# Mutating a helical minibinder against an EF-Tu C-terminal domain protein

The starting design is a 90-residue minibinder that rests its second and third helices against a Bacillota protein containing a translation elongation factor EFTu/EF1A C-terminal domain.

Target sequence: MPYLPHIAAKITLLKSDGKGNGRNRPVQSGYRPAHLVKDDYLTTGIHKYYGDVMVQPGDSVMGTITFITPEYYPRTLWIGRVLTIQEGSRVVGYAEVTQIYNDILVKTD

Starting binder: GEDEILKGLSEEEKKELREETIKDVRAMRKVVVNDVKPLKKVMSKEARRALVYEHLRAIAKNQKMFGLSDKIVNDLVNEEFSKAEEEGKV

Structure prediction before any mutation:
């Protein structure tokens, strides 16, 4: 099923640090990790990487993220915000927001 | 695809991949349940149940990254979904 993007981001995966953070294996488009969008609110988003490349731990790639229920965390994002990417409590990467397509997510002051 | 990649892995690497996928699905169960929880106001229990199950299955297949059969994925997802039901979260 095609997913309309909600944001564009520079996505960085971390190598395993031996302390429980990071990943040992690559990911590809369709990866659905958690993102910490506010305080203790983790939510899944579907990644699509430009060129559908395989992303290795330690690398960064441009891509998009489509969140499952964006209407439940409105006004949480802004250009340049860095979200942790997590598998449960384990931090596996970061997403730096470069564009926001879904206006409900834009933080307004 | 997936079968060809698995042919290149040792038995130890296959076991590690399976264990990693199981760990990922278990870690993501609470996140998925939390994602659908607010939908109680607009979706039936049966529809929410199906959505949670479908999402967990998609996570397991994508995050297994070349390691698990559909049967193993389904069994794992059924187990995690049952835990969510027992906790009253679905």
């Amino acid at each position: 099923m095609p997913y309309l993007p909600h944001i564009a981001a520079k996505i960085t995966l971390l190598k395993s640090d031996g302390k429980g953070n990071g990943r040992n294996r690559p990911v590809q488009s369709g990866y659905r990790p958690a993102h910490l969008v506010k305080d203790d609110y983790l939510t899944t988003g579907i990644h699509k990487y430009y060129g559908d490349v395989m992303v290795q731990p330690g690398d960064s790639v441009m891509g998009t993220i489509t969140f499952i229920t964006p209407e439940y965390y409105p006004r949480t994002l802004w250009i340049g915000r860095v979200l942790t990417i997590q598998e449960g409590s384990r931090v596996v990467g970061y997403a730096e927001v470069t564009q926001i397509y879904n206006d409900i997510l834009v933080k307004t002051d | 695809g997936e079968d060809e990649i698995l042919k290149g892995l040792s038995e130890e690497e296959k076991k590690e991949l399976r264990e990693e996928t199981i760990k990922d699905v278990r870690a993501m169960r609470k996140v998925v349940v939390n994602d659908v929880k607010p939908l109680k106001k607009v979706m039936s229990k049966e529809a929410r149940r199906a959505l949670v199950y479908e999402h967990l299955r998609a996570i397991a297949k994508n995050q297994k990254m070349f390691g698990l059969s559909d049967k193993i994925v389904n069994d794992l997802v059924n187990e995690e979904f049952s835990k969510a039901e027992e906790e009253g979260k679905v």

Along helix 2, binder E20 and D24 form salt bridges with target arginines, M28 and V31 lie around target A34, and D35 hydrogen-bonds to target T43 and T44. Helix 3 follows the target loop from G30 to R32. All structures and effects described here are computed predictions of the interface, not measurements.

## Trial 1: M28Y

Under M28Y, the predicted interface becomes far weaker. In the parent, the best design so far, binder M28 nestles against target P33, A34 and E87. With tyrosine, the binder cannot be placed reliably, perhaps because a rigid ring does not fit where a flexible chain does. The starting design remains the parent.

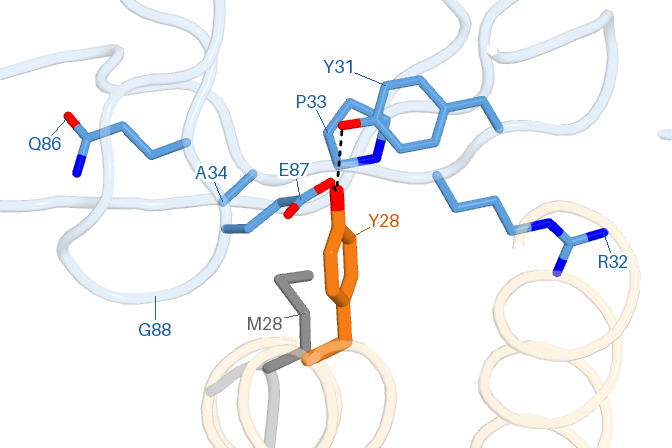
M28Y beside target P33, A34 and E87, with the old side chain gray, the new one orange and target residues blue. Dashes in these pictures mark polar contacts in a single prediction; the text counts only contacts that most of the models share.

## Trial 2: P38K+A58P

All told, the P38K+A58P variant is predicted to bind more weakly. Binder P38 originally touches target Y72, and A58 touches target R32; the variant's position is uncertain. Proline may disrupt helix 3, though the pairing leaves the cause open. Neither mutation is kept.

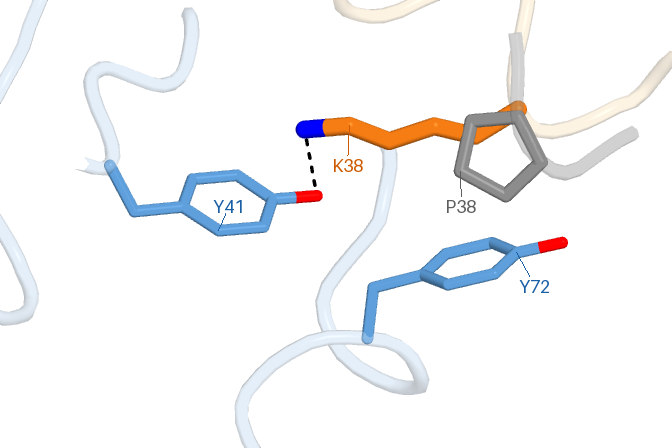
P38K with target Y41 and Y72.

## Trial 3: V31F+H55T

For V31F+H55T, modelled binding is far lower. The parent's V31 fits against target A34, L42 and T43, while its H55 meets target I68. No dependable arrangement emerges for the variant. Phenylalanine could crowd the valine site, but threonine may also contribute, and both are dropped.

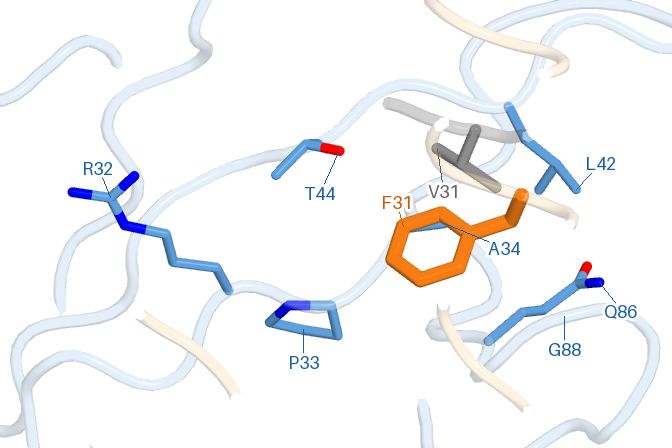
V31F near target A34, L42 and T44.

## Trial 4: L51F+F66N

Built from the parent, L51F+F66N is predicted to be the stronger binder. Binder L51 has no lasting contact with the target, whereas F51 reaches target I68, a natural nonpolar partner for an aromatic ring. In the binder's loop, F66 grazes target M54 and its replacement grazes target Q28, while neighbouring M65 gains contact with M54. The new packing at position 51 is a plausible explanation, although this trial cannot separate the mutations. The variant becomes the parent.

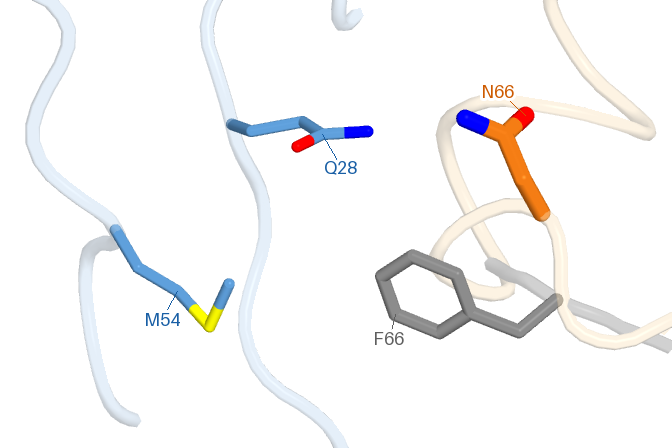
F66N with target Q28 and M54.

## Trial 5: V31A+Q63F

With V31A+Q63F, the computed interface weakens greatly. Alanine trims the binder side chain that meets target A34, L42 and T43. Phenylalanine replaces binder Q63, which lies against target Y31 and has a backbone hydrogen bond with target R23. The variant has no trustworthy placement, and either change could be responsible. The parent stands.

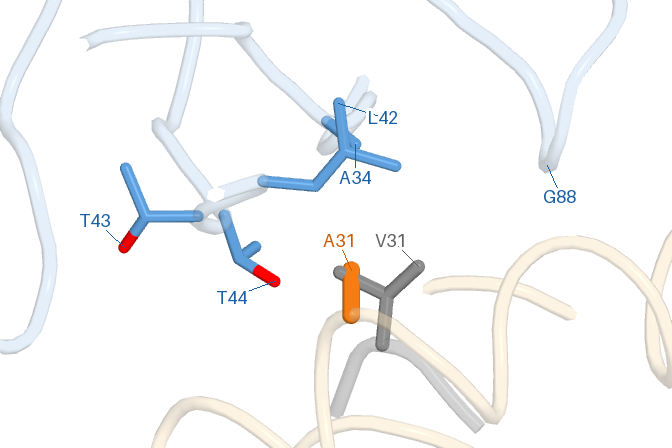
V31A near target A34, L42 and T43.

## Trial 6: Q63M

Overall, the Q63M variant is expected to bind far more weakly, and it is set aside. Binder Q63 sits by target R23 and Y31, but the methionine variant is too uncertainly placed to assign contacts. Since the side chains are similar in size, the result suggests that glutamine's polar amide matters.

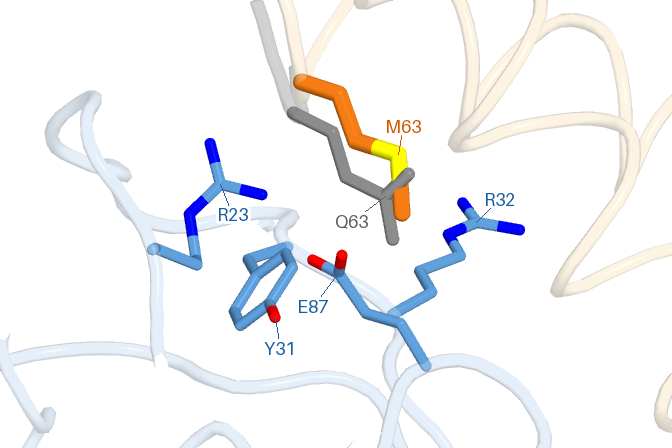
Q63M among target R23, Y31, R32 and E87.

## Trial 7: D35P+L39V

For D35P+L39V, predicted binding falls steeply. The parent's D35 hydrogen-bonds to target T43 and T44 and touches I68, while binder L39 meets target T69. The variant settles into no clear position. Proline lacks aspartate's carboxylate and could bend helix 2, though its effect is not separated from that of L39V. Both are discarded.

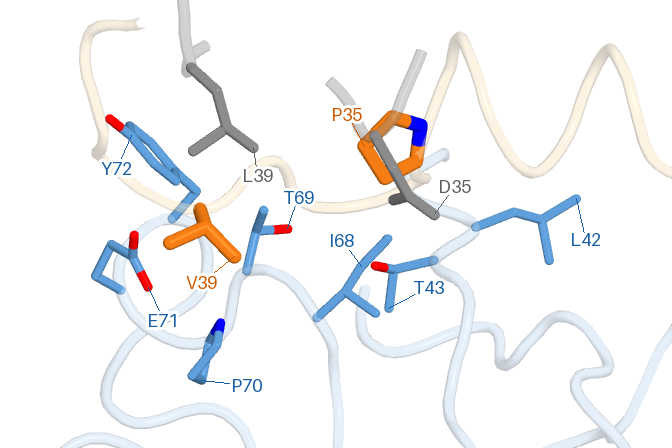
D35P+L39V laid onto the earlier design's pose, near target T43, I68, T69 and Y72.

## Trial 8: H55N

Compared with its parent, H55N is by far the stronger binder in the prediction. Binder H55 both presses against target R32 and hydrogen-bonds to it; the smaller N55 keeps only the hydrogen bonding. Elsewhere, binder N34 gains a bond to the backbone of target L42, and binder K23 no longer sits near the like-charged target R90. Binder P38 loses a backbone bond with target Y72, and M65 leaves target M54.

A compact amide may satisfy the arginine while letting the helices settle more favorably. H55N is carried forward.

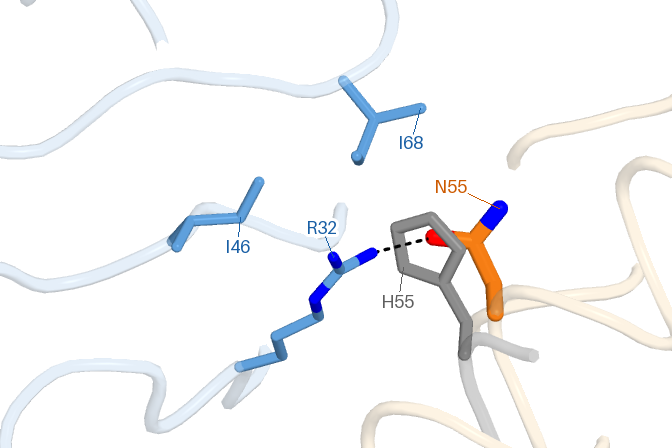
H55N with target R32, I46 and I68.

## Trial 9: N66F

Under N66F, which restores the original residue, the modelled interface becomes stronger. Binder N66 by now touches target R25, while F66 covers both R25 and P26. Binder D35 also closes against target T44, and M65 trades target V27 for M54. The ring probably suits the nonpolar surfaces of proline and the arginine stem. This variant becomes the parent, and it points to L51F as the likely source of the gain in trial 4.

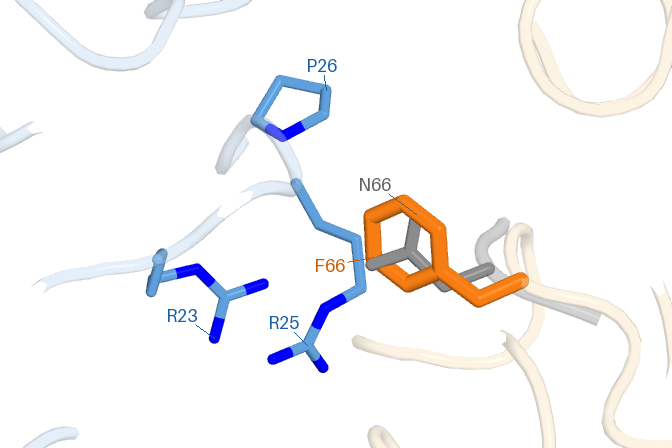
N66F beside target R23, R25 and P26.

## Trial 10: M28S+D35N

All told, M28S+D35N is predicted to bind far more weakly. Binder S28 only brushes target R32 and E87, giving up methionine's fit against P33 and A34. Binder N35 still hydrogen-bonds along the target's L42–T44 strand, although N34 loses its bond there. Lost packing is a plausible cause, but so is the missing charge at position 35. Neither mutation is retained.

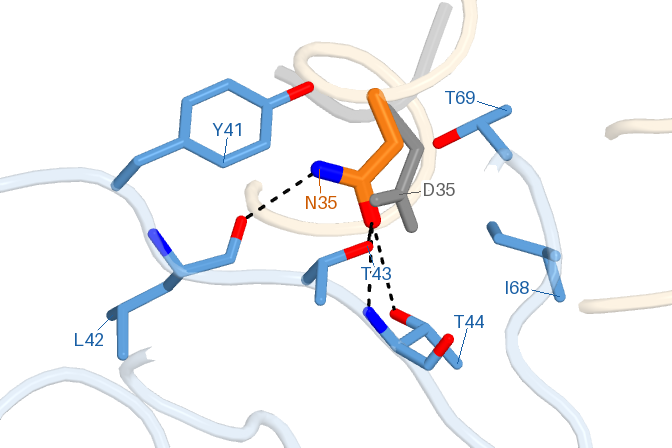
D35N with target L42, T43, T44 and I68.

## Trial 11: I5F

For I5F, computed binding holds about steady. On binder helix 1, I5 only skims target P26, and phenylalanine makes fuller contact with it. This extra packing, away from the main binding helices, seems to add little, so the parent keeps I5.

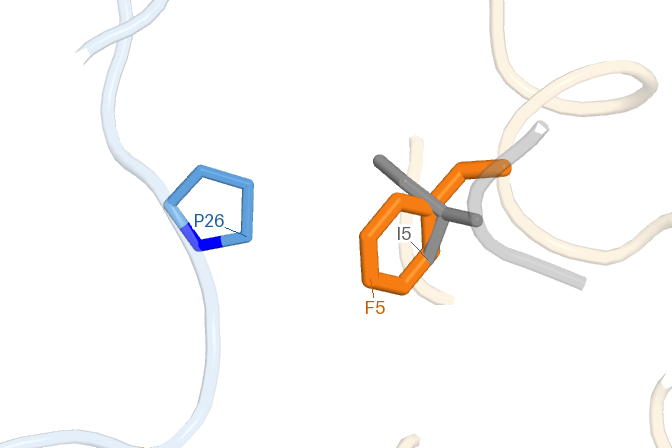
I5F next to target P26.

## Trial 12: L17Y

Made from the same parent, L17Y is predicted to be neither appreciably stronger nor weaker. Binder L17 leans on target R25. Tyrosine preserves that contact, extends it to target N24 and hydrogen-bonds to the N24 backbone. These additions may merely repay the cost of displacing water. L17 stays.

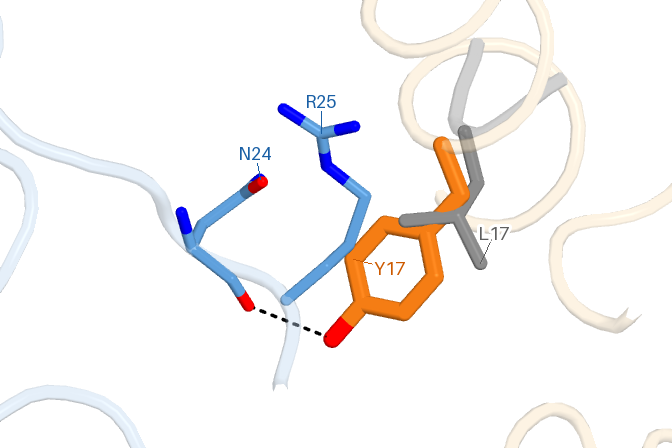
L17Y beside target N24 and R25.

## Trial 13: D35Y+N62Y

Under D35Y+N62Y, the predicted interface becomes much weaker. Binder Y35 spreads over target Y41, T43, T44 and I68 and has a backbone bond with Y41, but aspartate's hydrogen bonds to the threonines disappear. Binder Y62 stays against target G30 and Y31 and bonds to Q28, while losing asparagine's bond to the target S29 backbone. Binder N34 and N55 lose their hydrogen bonds too. The bulky rings appear to disturb a close polar fit, and the pair is dropped.

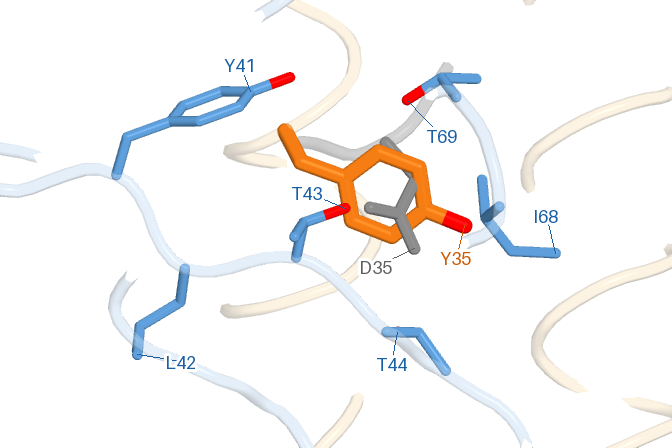
D35Y among target Y41, T43, T44 and I68.

## Trial 14: N62S

On balance, N62S is expected to bind far more weakly. Binder N62 hydrogen-bonds with target Q28 and S29 and rests on G30 and Y31, whereas serine holds no consistent contact. Binder T21 and D24 also lose their links to target R25. Serine is probably too short to reach the loop, and N62 is retained.

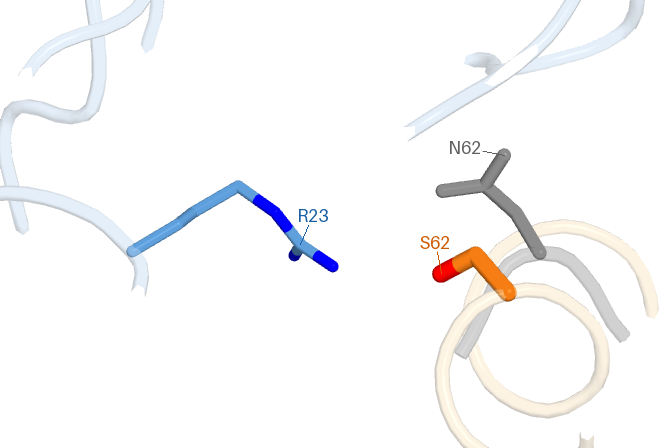
N62S with target R23, the old binder laid onto the new pose.

## Trial 15: F66S

For F66S, modelled binding is much lower. Binder F66 covers target R25 and P26, but serine engages neither. Binder T21 and D24 again let go of R25, although E20 gains a salt bridge with target R23. The ring may help hold R25 where helix 2 can reach it. The parent is unchanged.

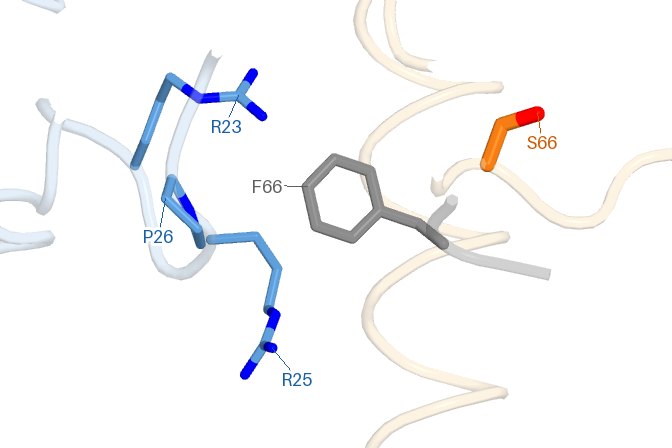
F66S near target R23, R25 and P26.

## Trial 16: Q63D

Set against the parent, Q63D is predicted to be much the weaker binder. Binder Q63 hydrogen-bonds to target R23; aspartate makes this a salt bridge but brings negative charge close to target E87. Meanwhile, binder D24 loses its salt bridges with target R23 and R25, and T21 its bond to R25. The new ion pair seems to come at the expense of the existing network, so Q63 stays.

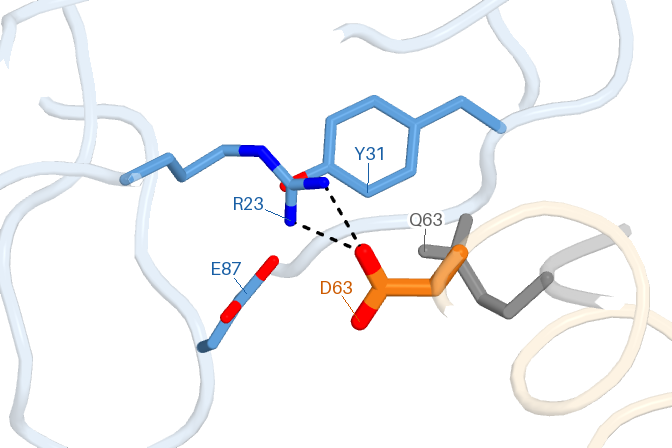
Q63D with target R23, Y31 and E87.

## Trial 17: M28Q+P38K

With M28Q+P38K, the computed interface becomes weaker. Binder Q28 keeps contact with target P33 and bonds to the R32 backbone, but lacks methionine's packing against A34 and E87. Binder K38 touches target Y72, as proline does, and adds Y41 and a backbone bond with Y72. Binder D35 shifts some hydrogen bonding from target T44 to Y41 and T69. Reduced nonpolar contact at position 28 may explain the loss, though neither mutation is isolated. Both are left behind.

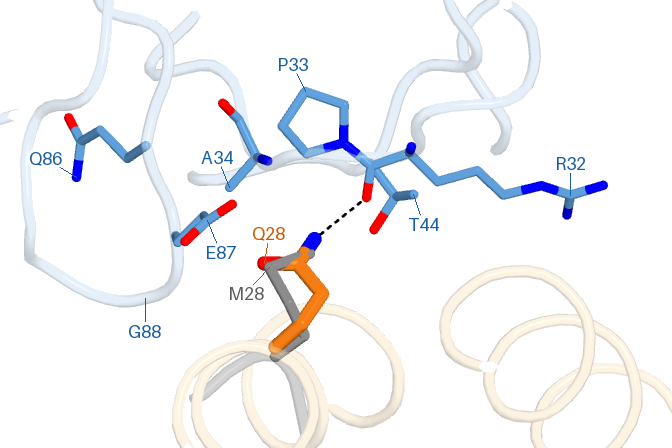
M28Q among target R32, P33, A34 and E87.

## The resulting design

The best design is the parent established in trial 9. It differs from the start by L51F+H55N, position 66 having returned to phenylalanine. Its interface is confidently modelled, and its predicted binding is far stronger than the starting design's.

Final binder: GEDEILKGLSEEEKKELREETIKDVRAMRKVVVNDVKPLKKVMSKEARRAFVYENLRAIAKNQKMFGLSDKIVNDLVNEEFSKAEEEGKV

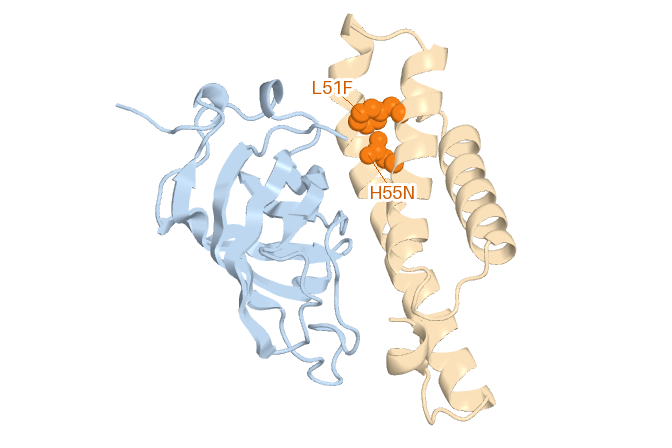
The whole final complex, with the target pale blue, the binder pale orange and the side chains changed by L51F+H55N as orange spheres.

## What this target wants from a binder

On binder helix 3, the predictions favor neutral amides: N55 at target R32, N62 along the target's Q28–Y31 loop, and Q63 at target R23. They also favor an aromatic F66 over target R25 and P26 and, less directly, F51 against target I68.

On helix 2, the favored design keeps an acidic D24 among target R23, R25 and R90, and a flexible, nonpolar M28 against target P33 and A34. A compact V31 and a hydrogen-bonding D35 appear to suit the target's L42–T44 strand, though that evidence comes from paired mutations.

The predictions argue against tyrosine at binder position 28, serine at 62 or 66, methionine or aspartate at 63 and, more tentatively, new prolines within the helices. Larger rings at 5 and 17 bring no clear benefit. An added contact is worth little in these models if it displaces the polar network already in place.